The target was a cupredoxin family copper-binding protein from Rhodobacterales.

Target sequence: MTTRRAFLAQSALGAAALAGLPRAAFAAGHQVTIQDFAFSPADLTVAAGDTVTFTNNDGAPHTATADGGAFDSGRMTRGMMSAITFETPGTYPYHCDFHPNMTGTITVT

Starting nanobody (VHH), numbered sequentially rather than by an antibody scheme: QVQLQESGGGLVQAGGSLRLSCAASGSIISIYFTTWYRQAPGKQREWVATMADDGETWYASSVEGRFTLSRDNAKNTVYLQMNSLKPEDTAVYYCNLGRGREDYWGQGTQVTVSS

Modelled complex:
Amino acid sequence: MTTRRAFLAQSALGAAALAGLPRAAFAAGHQVTIQDFAFSPADLTVAAGDTVTFTNNDGAPHTATADGGAFDSGRMTRGMMSAITFETPGTYPYHCDFHPNMTGTITVT
Amino acid sequence: QVQLQESGGGLVQAGGSLRLSCAASGSIISIYFTTWYRQAPGKQREWVATMADDGETWYASSVEGRFTLSRDNAKNTVYLQMNSLKPEDTAVYYCNLGRGREDYWGQGTQVTVSS
């Protein structure tokens, strides 16, 4: 059974009729790629309300886990993605829980 | 202070088997993730296999089906069983215990697979 929330999110995106005010002004989407035991980009600045999608291109499992606990992608196996929306301005250093030397920073303005 | 000791390396003919051990001081094997890496001369260190704290495992495609992780919590030891060894498996094998921003490394054990 498919959840109603998936359909409702897609339906809400289709409401605008005016070409001059497209829903393309949605909060920005950003990508962080995990490859060769590294986050790329390692240092990323986003605006409050933006979404960062982490994509694991390694065979090894990885996480994107905030050092202070503000976010955690959970375990991502090969090819998995995790999207995290950042609402609160601040600086969020993070790491891979499996591999402590894999680090990055999300700065939210 | 956590101390890691790898053992079980050596010289083996292609097709043979070895079992590597990663023994930790203290009762921490079930708290940390265990990762095996290997490094052949002139190459970058590569990931081999990982065991999470709950026992879930993952393997590099080059070793999947041939290598198996297991652990004995009473002995604070993780094992890497290596079967059907190939000359390409020749490397120094390193054990890492890691979680969060904390990790510990062993000194490595040499595995040499002759043809």
């Amino acid at each position: 059974m498919t959840t109603r929330r998936a359909f409702l999110a897609q339906s809400a995106l289709g409401a605008a009729a005016l070409a001059g005010l497209p829903r393309a002004a949605f909060a920005a989407g950003h990508q962080v790629t995990i490859q060769d035991f590294a986050f790329s980009p390692a240092d990323l600045t986003v605006a409050a309300g933006d979404t960062v999608t982490f994509t694991n291109n390694d065979g090894a499992p990885h996480t994107a886990t905030a050092d202070g606990g503000a976010f955690d992608s959970g375990r991502m196996t090969r090819g998995m993605m995790s999207a995290i929306t950042f609402e609160t301005p601040g600086t969020y250093p993070y790491h891979c829980d499996f591999h402590p030397n894999m680090t990055g920073t999300i700065t939210v303005t | 202070q956590v101390q890691l000791q790898e053992s079980g390396g050596g010289l083996v003919q292609a097709g043979g088997s070895l079992r590597l051990s990663c023994a930790a001081s203290g009762s921490i094997i079930s708290i940390y993730f265990t990762t095996w890496y290997r490094q052949a001369p002139g190459k970058q260190r590569e990931w081999v296999a990982t065991m999470a704290d709950d026992g879930e495992t993952w393997y590099a495609s080059s070793v999947e089906g041939r290598f198996t992780l297991s652990r004995d919590n009473a002995k604070n030891t993780v094992y890497l069983q290596m079967n059907s060894l190939k000359p390409e498996d020749t490397a120094v094998y390193y054990c890492n215990l890691g979680r969060g921003r904390e990790d510990y490394w062993g000194q490595g054990t040499q595995v040499t697979v002759s043809s």

All structures and outcomes here are model predictions, and experiments might show something different.

The first variant carried G100F in CDR3, where the binder's glycine had used its backbone to hydrogen-bond with target D97. Predicted affinity was far lower than for the starting design, which remained the parent. The phenylalanine lay against target D67 and H95, but the bonds to D97 were gone. Binder R99 and R101 also lost their salt bridges to target D97 and D67, respectively, and binder T50 left target P61. A bulky side chain probably disturbed the loop's close approach to the target.

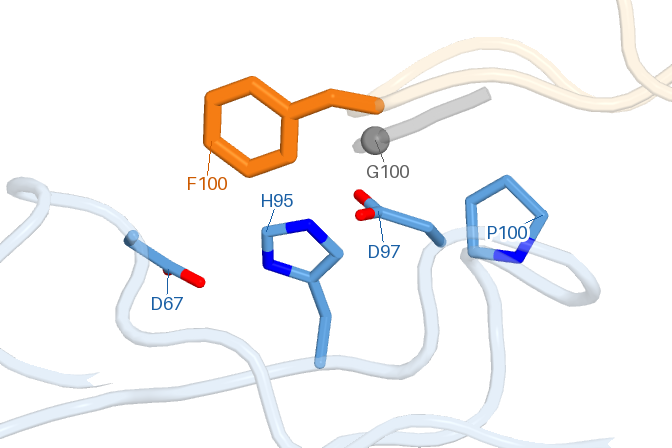
G100F beside target D67, H95, D97 and P100, with the old residue in gray, the new one in orange and the target's residues in blue. Only one of the repeated predictions is pictured each time, with dashes for its possible hydrogen bonds; the discussion ignores those that don't recur across predictions.

T35V+G100L changed the same glycine together with CDR1 residue T35, which had grazed target H99. This variant scored far below the parent, and the model could not place it reliably on the target. Leucine may have crowded CDR3, while valine removed a hydroxyl near target H99, but the two effects could not be separated.

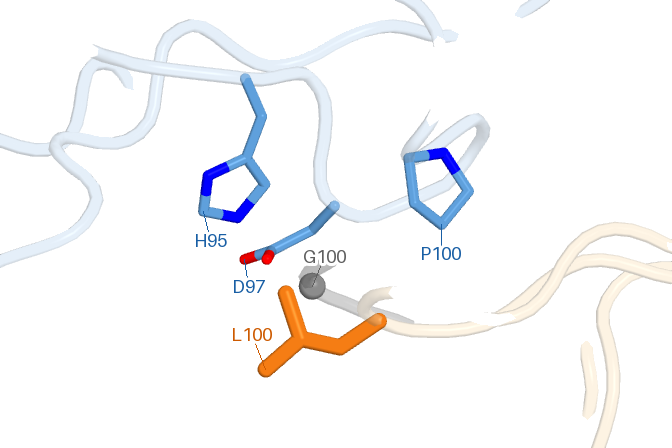
G100L with target H95, D97 and P100.

T35I alone replaced the threonine at the edge of target H99 with a larger, nonpolar residue. Computed binding went down sharply. No dependable complex emerged, so contacts could not explain the loss, although the position may need threonine's small size or its hydroxyl.

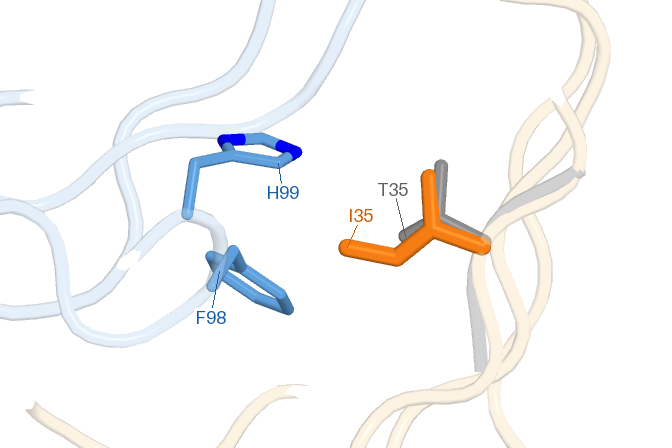
T35I laid onto the parent's pose, near target F98 and H99.

R99T shortened and neutralized a CDR3 side chain that had formed a salt bridge with target D97. The result was expected to be a much weaker binder than the parent. Threonine only brushed target D97 and P100, and neighboring binder G100 lost its backbone hydrogen bonds to D97. The cost may therefore have come from a shift of the loop as well as from the missing charge.

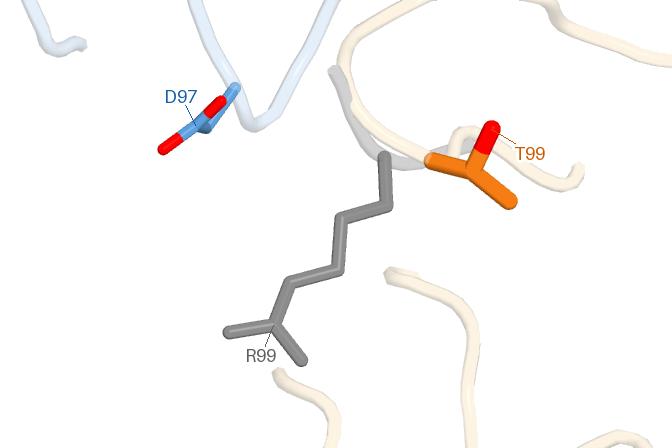
R99T and target D97.

F33H exchanged one aromatic ring for another in CDR1, where phenylalanine had rested on target D97 and F98. The variant scored above the starting design and became the parent. Histidine kept that packing and added a hydrogen bond to target D97, although the binder's R99 salt bridge and the backbone-to-backbone bond from its G100 were lost. A ring able to donate a hydrogen bond probably suited this site, where an acidic residue adjoins an aromatic one.

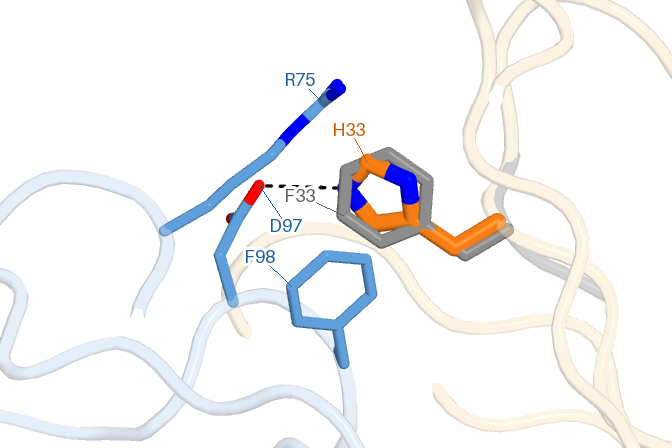
F33H among target R75, D97 and F98.

On the H33 parent, A52Q+E102Y altered two lightly engaged residues: A52 in CDR2 had skimmed target R75 and F98, and E102 in CDR3 had skimmed target P100. By the model, this variant was far less likely to bind, and its position on the target was uncertain. Glutamine may have been too long for the space beside target F98, but the tyrosine could equally have been responsible.

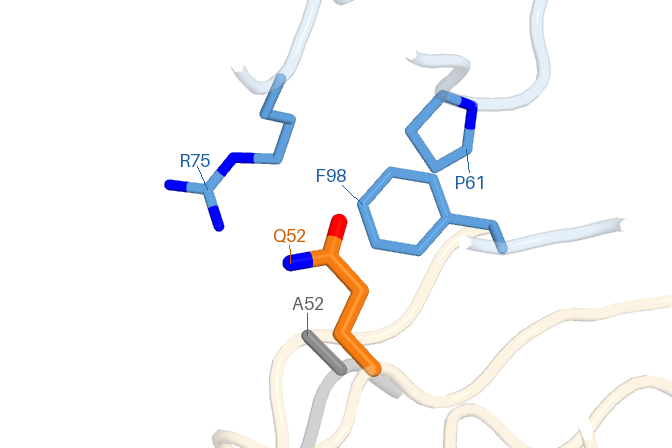
A52Q with target P61, R75 and F98.

D54M put methionine in place of a CDR2 aspartate that, like binder D53 and E56, had made a salt bridge with target R75. Predicted affinity fell far below the parent's. Methionine found no lasting contact, and binder D53 lost its salt bridge too, while binder T35 gained packing against target H99. The acidic residues seemed to work as a cluster, so that removing one loosened its neighbor's hold on the arginine.

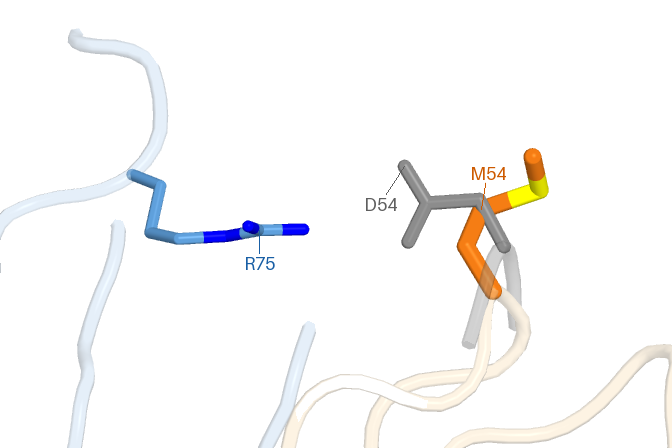
D54M and target R75.

D53E+D54F replaced both of the aspartates paired with target R75, one with a longer acid and the other with an aromatic ring. Computed binding dropped steeply. Neither new residue stayed in contact with the target. Keeping a negative charge at binder position 53 was thus not enough here, perhaps because of glutamate's extra length or because the position depended on D54 beside it.

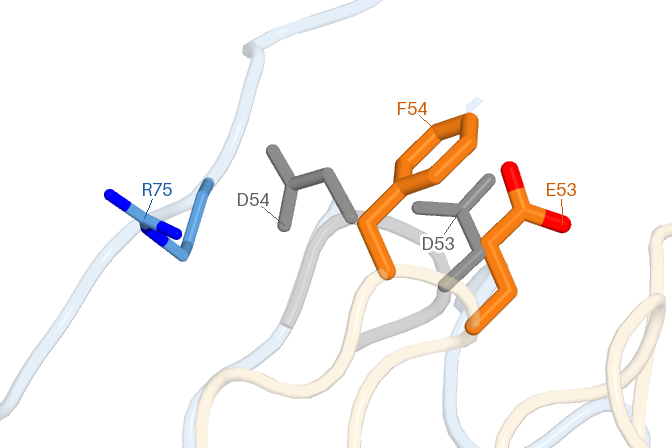
D53E+D54F and target R75.

E56R+G98F reversed the charge of binder E56, another partner of target R75, and added a ring at CDR3 residue G98, which had lightly touched target D97, F98 and P100. The variant scored far below the parent and gave no trustworthy binding pose. Repulsion between the arginines and crowding by the new ring were both plausible causes, and neither was tested alone.

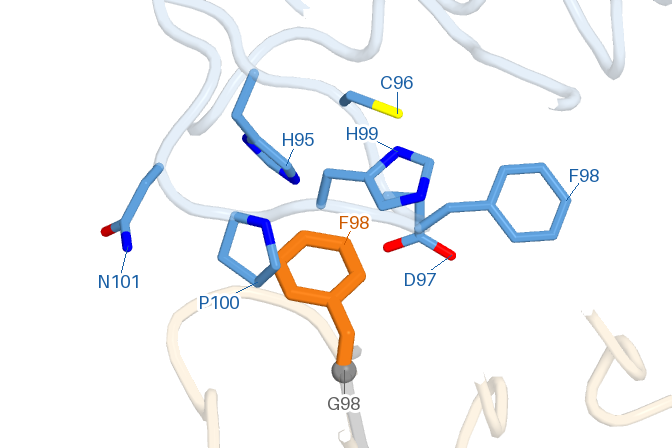
G98F laid onto the parent's pose, with the target stretch from H95 to N101.

I31T made a CDR1 residue more polar at a position that had no regular contact with the target. Predicted affinity was essentially unchanged, and the substitution was not kept. Threonine did not engage the target either, which probably explained the tolerance.

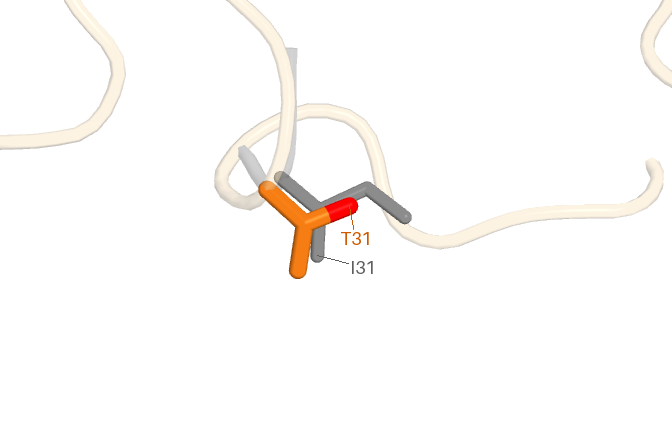
I31T, with no target residue close enough to be drawn.

H33Q+G100A changed two binder residues that had hydrogen-bonded to target D97: H33, which also lay against target D97 and F98, and G100, which bonded through its backbone. This was expected to be a far weaker binder, and the model settled on no reliable arrangement of the complex. Loss of the ring may have mattered, as may the added methyl group. Each replacement of G100 had fared badly, though only G100F had tested the position by itself.

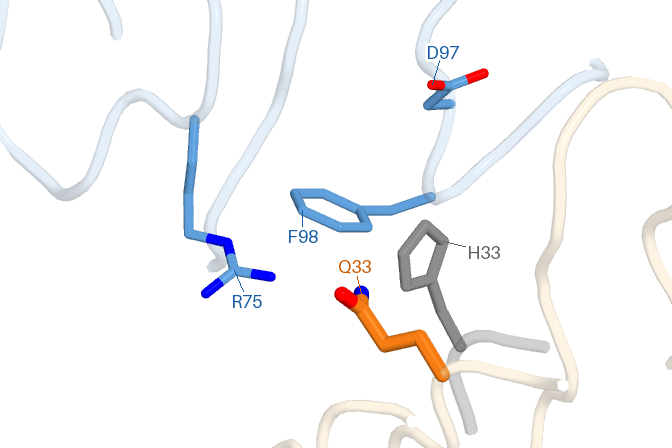
H33Q with target R75, D97 and F98.

R101S removed the CDR3 arginine that had formed a salt bridge with target D67. Computed binding went down relative to the parent. Serine made only a glancing contact with target P100, and it presumably lacked both the reach and the charge to pair with the aspartate.

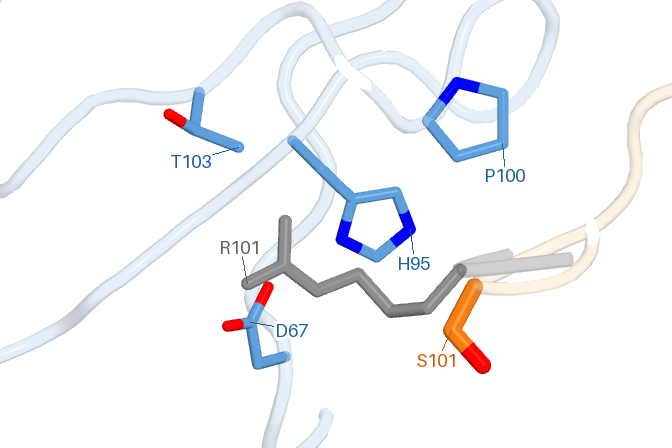
R101S near target D67, H95, P100 and T103.

D53S+D54N exchanged the aspartates facing target R75 for small, neutral, polar residues. The model rated this variant less likely to bind than the parent. Serine had no stable contact, and asparagine only just reached R75. The penalty was milder than for the variants with methionine or phenylalanine at position 54, suggesting that small polar residues fitted the loop better but could not replace the charge attraction.

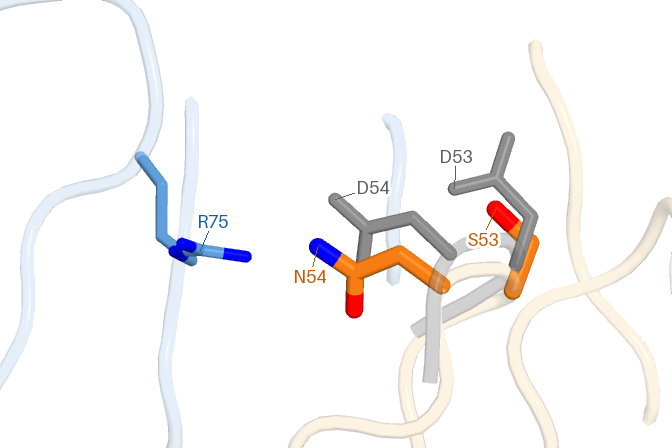
D53S+D54N and target R75.

D54S+R101P removed charges from both CDR2 and CDR3, where binder D54 had paired with target R75 and binder R101 with target D67. Predicted affinity was much lower, and the binding geometry could not be determined with confidence. Giving up both electrostatic anchors was a likely cause, and proline may also have restricted the CDR3 backbone.

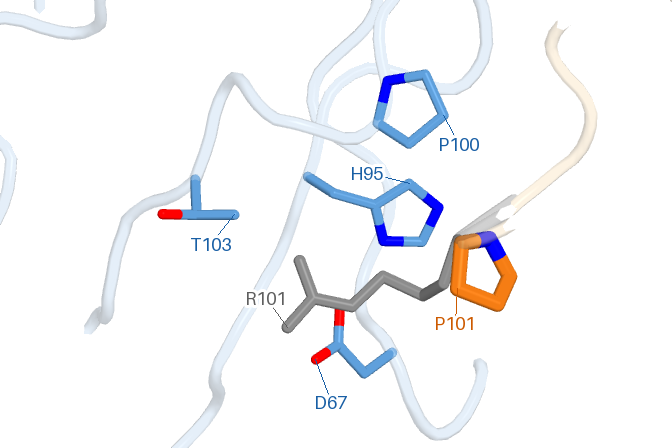
R101P laid onto the parent's pose, near target D67, H95, P100 and T103.

D103E lengthened a CDR3 acid that, in the parent, sat against target P100 and hydrogen-bonded to target N101. The variant scored level with the parent and was not carried forward. Glutamate made the same contacts, so the site apparently had room for an extra methylene but gained nothing from it.

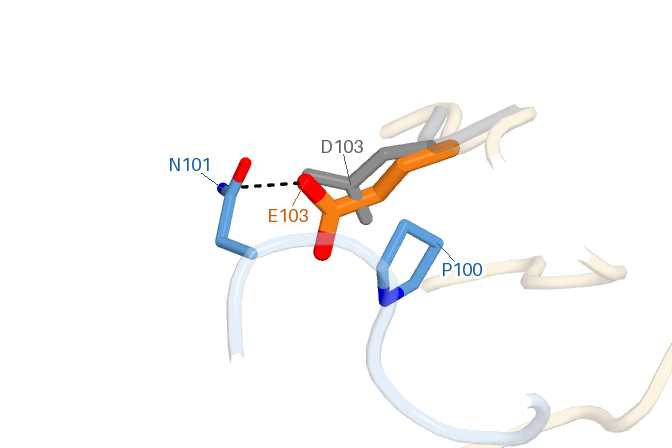
D103E with target P100 and N101.

Y32G+G98A removed a CDR1 tyrosine that had no consistent target contact and added a methyl group to binder G98, on the fringe of target D97, F98 and P100. Computed binding went up, and this variant became the parent, retaining H33. Binder A98 packed against target P100, while G32 stayed out of contact. Elsewhere, binder Y37 gained a hydrogen bond to target H99 and binder A52 settled onto target F98, whereas binder H33 and G100 lost their hydrogen bonds to target D97. Alanine may have filled a small gap and slightly reseated the interface, but an indirect contribution from Y32G could not be excluded.

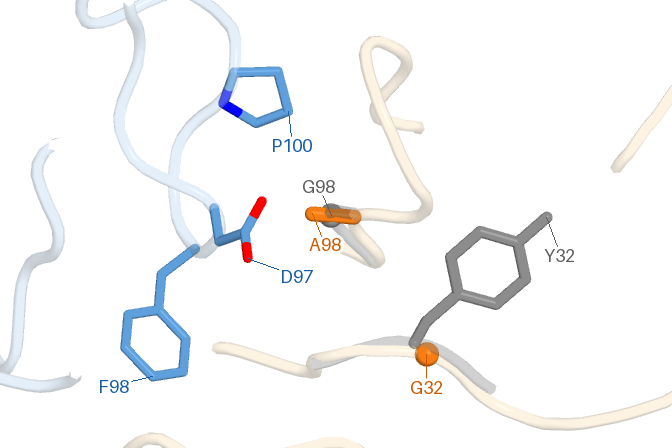
Y32G+G98A with target D97, F98 and P100.

I28T+D103E combined a substitution at binder I28, which had no persistent target contact, with the longer acid at binder D103, which in this parent only packed against target P100. Predicted affinity stayed about the same, and the parent was retained. T28 likewise made no steady contact. E103 kept the packing and hydrogen-bonded to target N101, and binder H33 regained its bond to target D97. These added bonds brought no clear benefit, possibly because polar groups must give up bonds to water to form them.

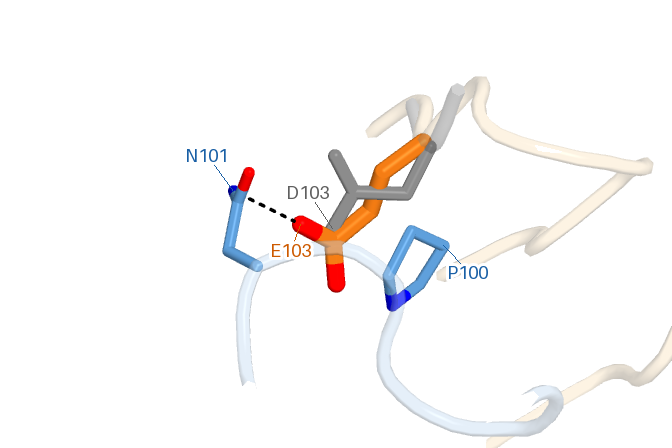
D103E beside target P100 and N101.

The best design overall was F33H+Y32G+G98A, which scored far above the starting nanobody and had a confidently predicted interface.

Final sequence: QVQLQESGGGLVQAGGSLRLSCAASGSIISIGHTTWYRQAPGKQREWVATMADDGETWYASSVEGRFTLSRDNAKNTVYLQMNSLKPEDTAVYYCNLARGREDYWGQGTQVTVSS

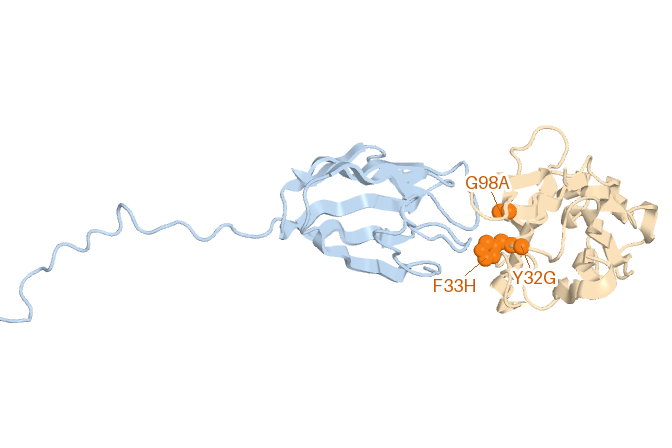
The whole final complex, with the target in pale blue, the binder in pale orange and the side chains that differ from the start as orange spheres.

The predictions favored a binder that combined aromatic packing with matching charges, mostly against the target's loops. Binder W47 covered target F37, G59, A60 and P61, and binder W58 covered target P61, R75, T77 and F98. Binder Y37 met target F37 and H99, while binder T50 lay on target P61 and F98. These positions were never substituted, so their importance was inferred from contacts alone. The preferred charges were an acidic cluster at binder D53, D54 and E56 around target R75, and a long basic side chain at binder 101 that reached target D67 and lay along target H95.

Near target D97, F98 and P100, the model preferred a polar ring, histidine, at binder 33, and small residues around it: T35, A52, G100 and A98, the last tested only together with G32. Arginine was favored over threonine at binder 99 in the starting design, although its salt bridge did not persist. Threonine at binder 28 or 31 and glutamate at 103 were tolerated without gain. The predictions argued against neutralizing the CDR2 acids, especially with hydrophobic residues, against removing R101, and against adding bulk at binder 35 or 100. Paired substitutions suggested similar caution about large residues at binder 52 and 98 and a positive charge at 56.